User: The target is the bacterial UPF0235 protein AUJ70_05155: MRIEIKVITKAKKEDVRKVSENSYRIKVAMPPEKGRANKRVVELLSEKFGVKKQNIRIISGETSSRKILEIGAWMI

The starting antibody Fv is: VH: QVQLVQSGAEVKKPGSSVKVSCKASGGTLINYDVSWVRQAPGQGLEYLGEVDVPFGKTNYNKKFKGRVTITADKSTSTAYMELSSLRSEDTAVYYCARNPSKPSSDNGYYDYWGQGTMVTVSS VL: DVVMTQSPLSLPVTLGQPASISCRSSQSLLANYGNNLLNWFQQRPGQSPRRLIYKASNRASGVPDRFSGSGSGTDFTLKISRVEAEDVGVYYCMQSLRLTDTFGQGTKLEIK

Where do they meet?

Model: All structures and binding effects here come from computation, not measurement. Numbering is sequential along each chain. HC and LC mark the antibody's heavy and light chains, and residues without either label belong to the target.

The site centres on the target loop from Gly50 to Asn55. HC Glu50 and LC Asp101 form salt bridges with Lys52, HC Asp33 pairs with Lys53, and HC Asp52 reaches both Lys53 and Lys39, on a neighbouring helix. CDR-H3 covers Gln54, CDR-L3 hydrogen-bonds along the loop through its backbone, and CDR-L1 meets the strand residues Arg57 and Glu70. Each mutant is compared with the reference, the best design so far.

User: LC Asn32 grazes Met1 and Glu70 through Gly72, while LC Leu97 rests against Asn55 and Ala73. Rate LC N32H + LC L97Q: helps, hurts, or neutral?

Model: Neutral, by prediction, so the reference stays. The histidine settles against Glu70 and Gly72. The glutamine keeps the backbone hydrogen bonds to Lys52 and Asn55 but loses packing with Asn55, and HC Tyr109 loses its hydrogen bond there. Gains and losses may cancel.

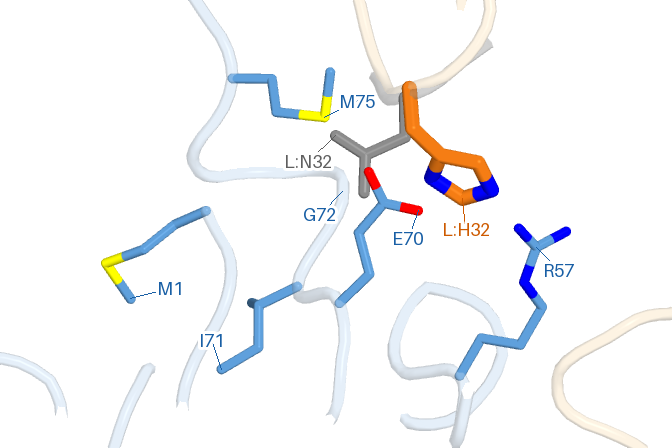
LC N32H near Met1, Glu70 and Gly72, with the old side chain gray, the new one orange and target residues blue. The close-ups each come from a single predicted structure, whose polar contacts are dashed; the description keeps to bonds found in a majority of the models.

User: HC Ser101 only brushes Lys53 and Gln54. Would HC S101Y disrupt binding?

Model: Yes, predicted binding suffers. The mutant cannot be placed reliably, so crowding by the large ring is only a possibility.

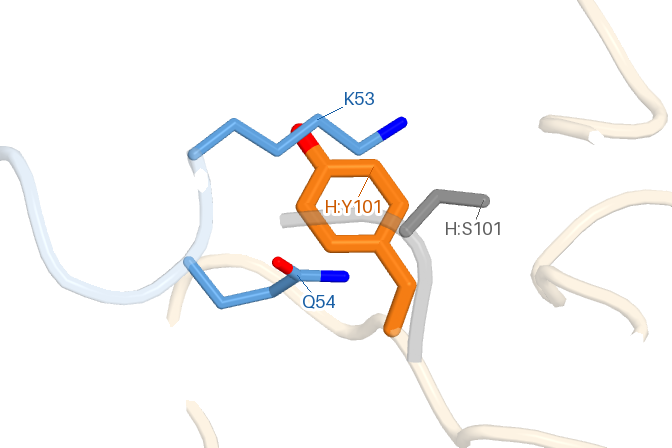
HC S101Y laid onto the reference pose, beside Lys53 and Gln54.

User: HC Glu50 pairs with Lys52, and LC Tyr33 lies against Arg57 and Glu70, hydrogen-bonding to both. Should HC E50D + LC Y33D raise or lower binding?

Model: Lower it, most likely. No dependable structure emerges. The shorter HC acid may struggle to reach Lys52, while the LC mutation removes a ring and could put negative charge near Glu70. Either could be responsible.

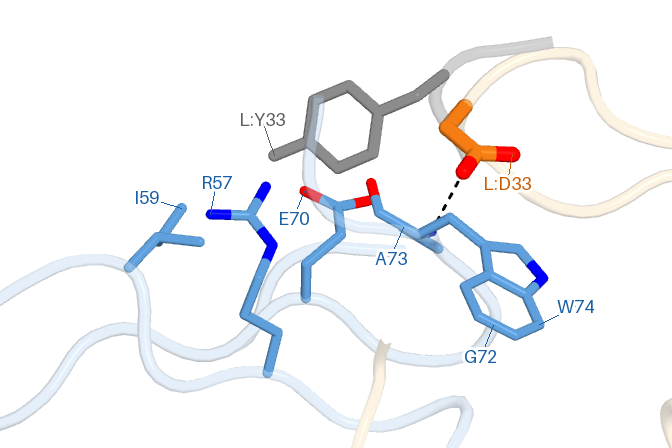
LC Y33D, with Arg57 and Glu70 of the target.

User: HC Asp33 pairs with Lys53 and hydrogen-bonds to Gln54, and LC Leu37 leans on Asn55. Quick check on HC D33Y + LC L37T: gain, loss, or wash?

Model: A predicted loss, with the binding geometry uncertain. Tyrosine cannot supply the salt bridge, and threonine has less reach than leucine, but their effects cannot be separated here.

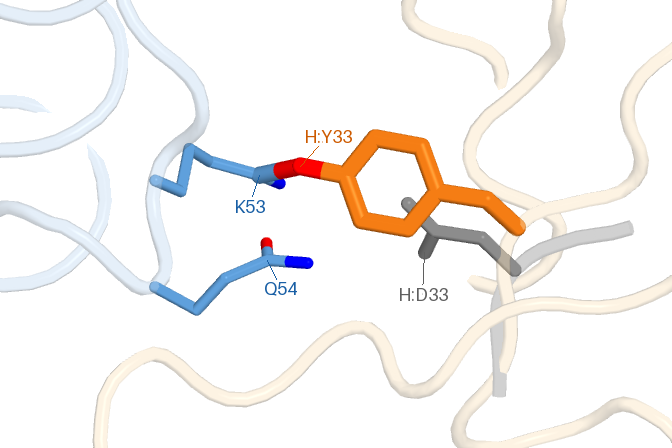
HC D33Y, with Lys53 and Gln54 of the target.

User: HC Phe55 sits against Lys39. HC Tyr109 covers Lys52 and Gln54 and hydrogen-bonds to Asn55. Is HC F55S + HC Y109F deleterious?

Model: No, it is predicted to be highly advantageous and becomes the reference. The serine just skims Lys39 and Glu43, while the phenylalanine keeps the ring contacts without the hydrogen bond. A small polar residue may suit the charged helix better, but the contacts do not explain so large a gain, and neither mutation can be credited alone.

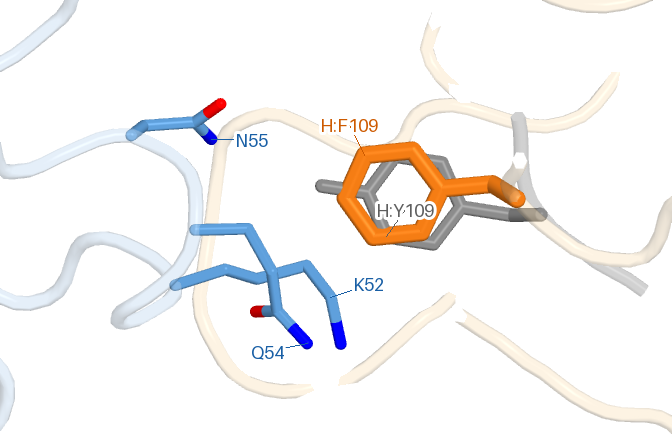
HC Y109F among Lys52, Gln54 and Asn55.

User: HC Asn99 makes slight contact with Gln54, as HC Ser101 does with Lys53 and Gln54. Could HC N99R + HC S101G weaken the interaction?

Model: Yes, it is expected to. The glycine remains marginal, while the arginine presses against Lys52 and HC Phe109 loses its packing there. Repulsion between the positive charges plausibly outweighs new hydrogen bonds to Lys52 from HC Tyr47 and LC Leu99, though glycine could also loosen the loop.

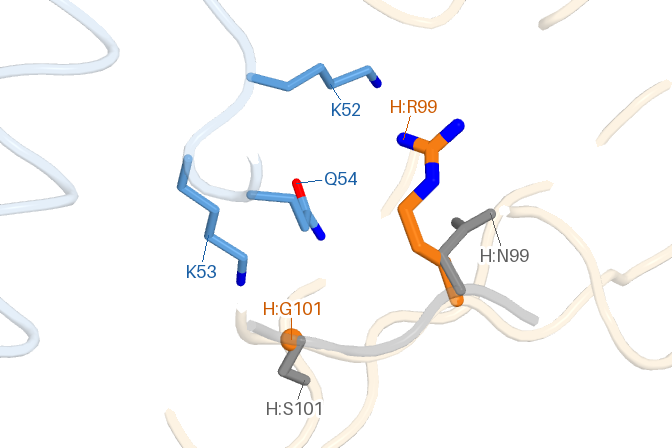
HC N99R + HC S101G beside Lys52, Lys53 and Gln54.

User: HC Pro54 has no lasting contact with the target. Does HC P54D help, hurt, or do neither?

Model: It helps in the prediction and joins the reference. The aspartate forms a salt bridge with Lys39, and HC Lys57 now packs against its existing partner, Glu47. The likely benefit is that an idle position now complements a nearby positive charge.

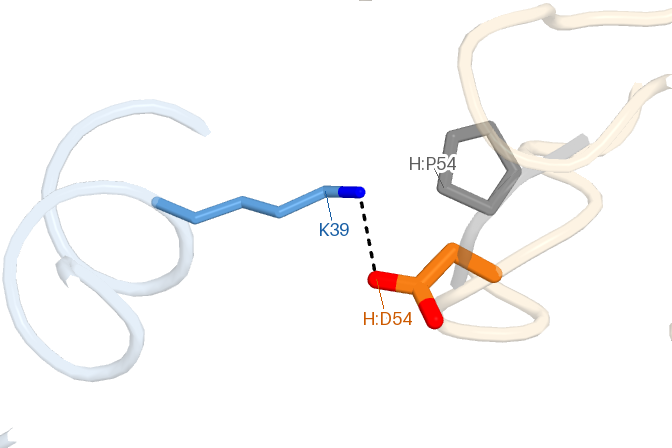
HC P54D next to Lys39.

User: HC Phe109 lies across Lys52 and Gln54. Would HC F109E disrupt binding?

Model: Yes, modelled binding weakens, even though the glutamate pairs with Lys52 and hydrogen-bonds to Gln54. HC Asp33 loses its bond to Gln54, and HC Lys57 its salt bridge with Glu47. Lys52 already has acidic partners, so a ring against its hydrocarbon stem is probably worth more than another charge.

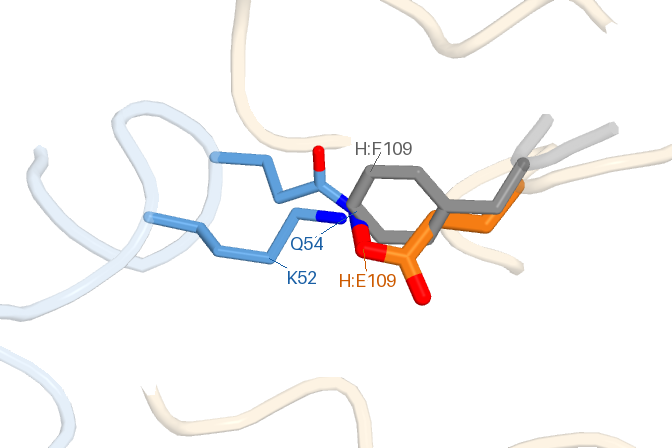
HC F109E beside Lys52 and Gln54.

User: HC Ser101 still skims Lys53 and Gln54. Would HC S101T be expected to raise or lower binding?

Model: Neither; predicted binding is about the same, and the serine stays. Threonine rests against Lys53, so an extra methyl group seems to fit without adding much.

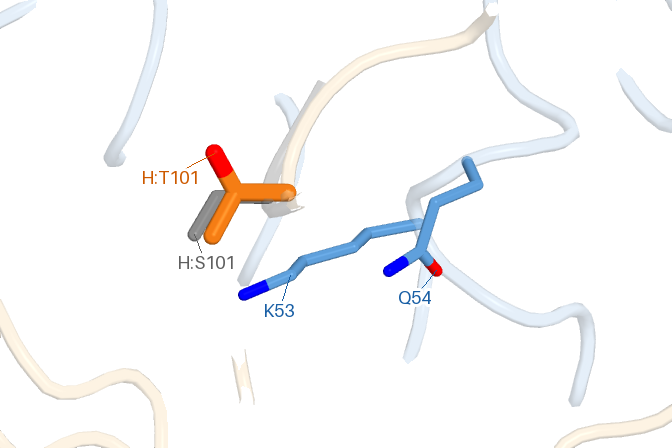
HC S101T beside Lys53 and Gln54.

User: LC Ser28 makes no consistent contact, and LC Ala31 grazes Gly72. Is LC S28W + LC A31G a gain, loss, or wash?

Model: A computed wash. The tryptophan finds no stable partner, and the glycine still grazes Gly72. Nearby shifts may balance: LC Tyr33 trades its Glu70 contacts for packing against Arg57, and LC Asn32 gains a hydrogen bond to the Asn55 backbone.

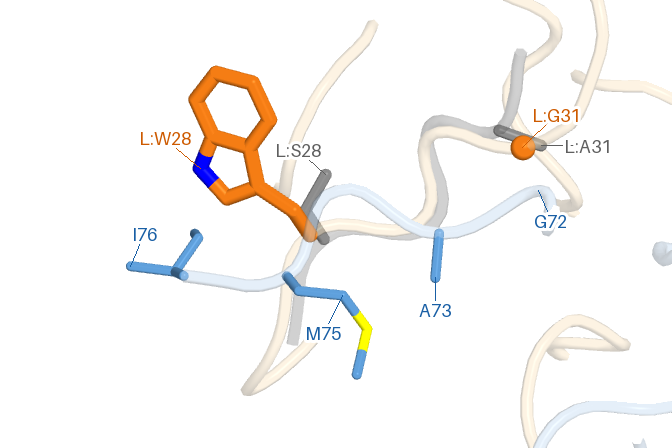
LC S28W + LC A31G, with Gly72, Ala73, Met75 and Ile76.

User: With HC Ser101 at the fringe of Lys53 and Gln54, could HC S101Y weaken the interaction in the current reference?

Model: Yes, weakening is predicted here too. The ring contacts both residues, but Gln54 loses its hydrogen bond with the HC Pro100 backbone and its packing with HC Pro103. Since threonine is tolerated, the larger tyrosine probably pushes CDR-H3 out of place.

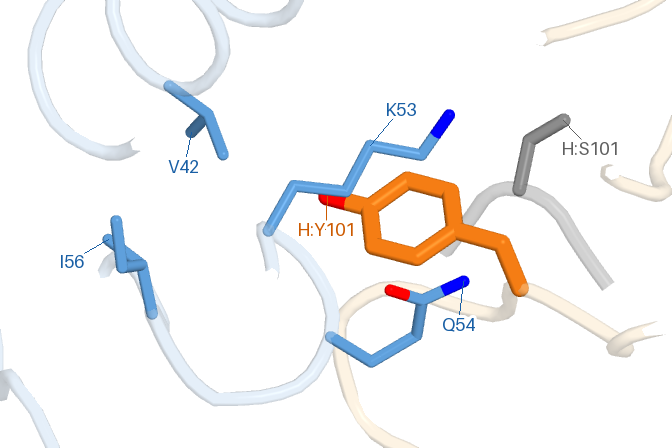
HC S101Y among Val42, Lys53, Gln54 and Ile56.

User: LC Ser28 has no regular partner on the target. How does LC S28Y rate: helpful, harmful, or neutral?

Model: Neutral, as modelled. Like tryptophan, tyrosine makes no sustained contact, which suggests this position lies outside the interface.

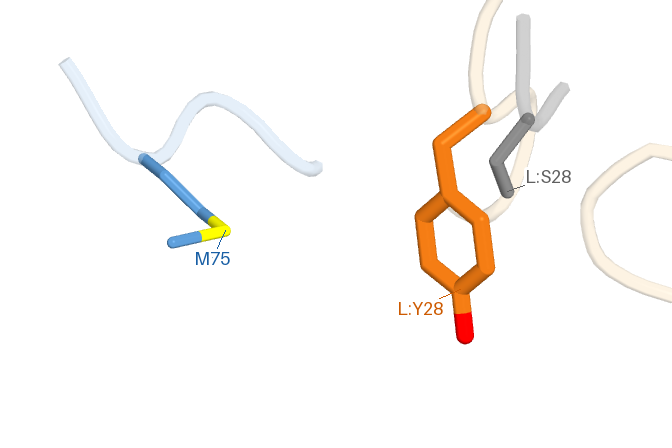
LC S28Y, with Met75 of the target.

User: LC Ala31 lightly touches Gly72. Would LC A31M disrupt binding?

Model: No, predicted binding looks undisturbed, and the reference stands. Methionine lies against Gly72 and HC Ser105 meets Ile76, but LC Leu97 loses packing with Asn55, perhaps an even exchange.

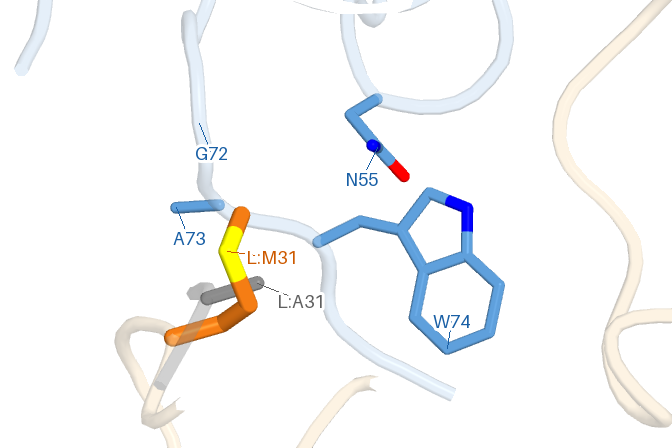
LC A31M near Asn55, Gly72, Ala73 and Trp74.

User: HC Asp33 engages Lys53 and Gln54, while LC Arg98 now only brushes Phe49 through Lys52, Ala73 and Trp74. Should HC D33Y + LC R98Y raise or lower binding?

Model: Lower it sharply, by prediction, and no reliable pose results. Both mutants containing HC D33Y fare poorly, which points to the acid facing Lys53, although neither tests that mutation alone.

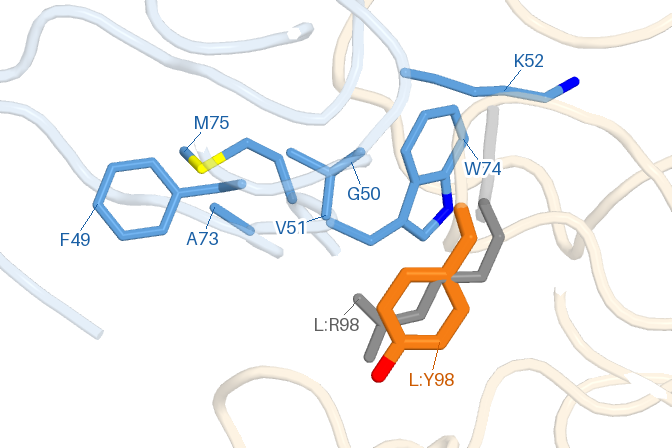
LC R98Y, with Phe49 through Lys52 and Ala73 through Met75.

User: LC Leu37 rests on Asn55. Quick check on LC L37M: gain, loss, or wash?

Model: A predicted gain, carried into the reference. Methionine touches the same residue, so the contacts alone do not explain it. Its flexible, unbranched side chain may fit Asn55 more closely.

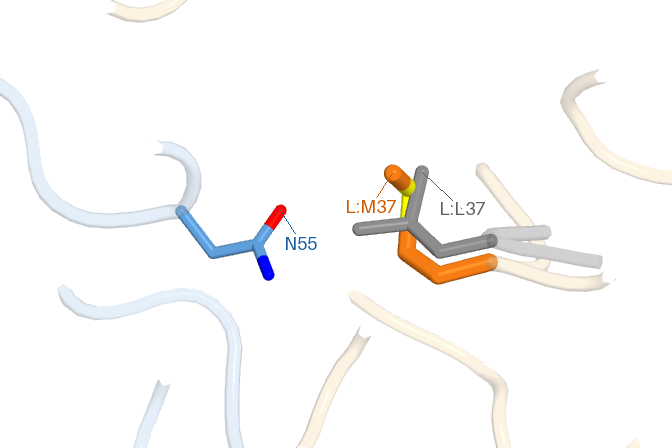
LC L37M beside Asn55.

User: HC Pro103 contacts Gln54 and Arg57. LC Asn32 now hydrogen-bonds to the backbones of Met1 and Ile71 and lies against Glu70 and Gly72. Is HC P103Y + LC N32F deleterious?

Model: No, it is computed to be neutral and is not kept. The tyrosine retains only Arg57. The phenylalanine spreads over Asn55, Arg57 and Glu70 through Gly72, and LC Arg98 gains a hydrogen bond to the Trp74 backbone. These additions may merely repay the lost hydrogen bonds and Gln54 contact.

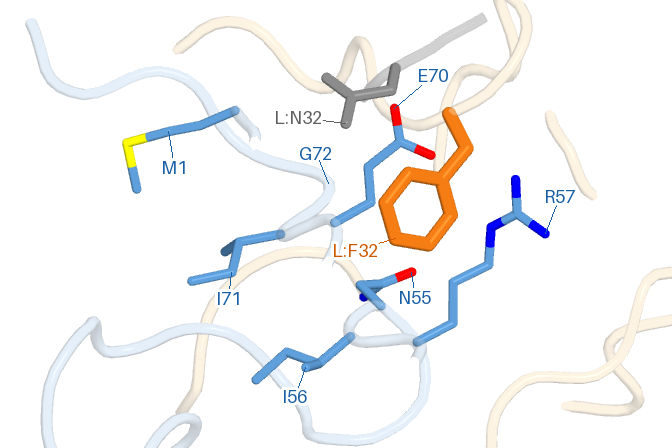
LC N32F among Met1, Asn55, Arg57, Glu70, Ile71 and Gly72.

User: LC Leu97 nestles against Asn55 and Ala73, and LC Leu99 against Gly50, Val51 and Lys52, both also bonding through their backbones. Could LC L97M + LC L99Y weaken the interaction?

Model: Yes, that is the prediction. The backbone hydrogen bonds survive, but the methionine's packing shifts from Asn55 to Gly72, the tyrosine stops packing against Gly50, and LC Asn32 loses Gly72. The leucine pair probably matches the loop's shape better, though neither mutation is isolated.

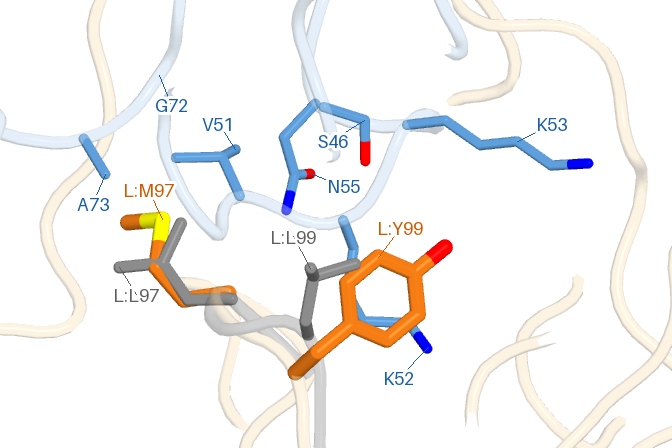
LC L97M + LC L99Y near Val51, Lys52, Asn55, Gly72 and Ala73.

User: Which design is best overall?

Model: The one carrying HC P54D + HC F55S + HC Y109F + LC L37M. It has a confidently modelled interface and is predicted to bind far better than the start: VH: QVQLVQSGAEVKKPGSSVKVSCKASGGTLINYDVSWVRQAPGQGLEYLGEVDVDSGKTNYNKKFKGRVTITADKSTSTAYMELSSLRSEDTAVYYCARNPSKPSSDNGFYDYWGQGTMVTVSS VL: DVVMTQSPLSLPVTLGQPASISCRSSQSLLANYGNNMLNWFQQRPGQSPRRLIYKASNRASGVPDRFSGSGSGTDFTLKISRVEAEDVGVYYCMQSLRLTDTFGQGTKLEIK

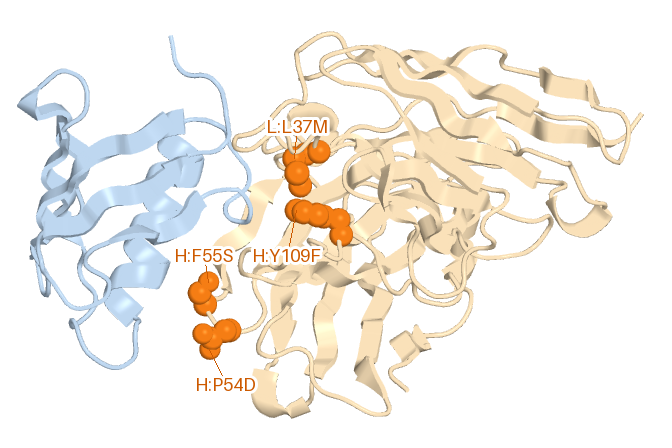
The whole final complex, with the target pale blue, the binder pale orange and side chains that differ from the start as orange spheres.

User: What does this target want from a binder?

Model: The predictions favour acids facing its lysines: HC Asp33 and HC Asp52 at Lys53, HC Glu50 and LC Asp101 at Lys52, and HC Asp52 and HC Asp54 at Lys39. Along the helix, HC Lys57 pairs with Glu47, and the small HC Ser55 hydrogen-bonds to Glu43 in the final model.

They also favour nonpolar side chains fitted around the central loop: HC Phe109 over Lys52 and Gln54, LC Met37 against Asn55, and LC Leu97 and LC Leu99 alongside. Backbone hydrogen bonds from CDR-L3 and HC Pro100 hold that loop, while LC Asn32 and LC Tyr33 engage the Glu70 region.

They argue against a bulky ring at HC 101 or an acid at HC 109. Less certainly, because the evidence comes from paired mutations, they discourage positive charge beside Lys52 and removal of HC Asp33. Extra bulk at LC 28, LC 31 or LC 32 shows no predicted benefit, so added contact is best judged against what it displaces.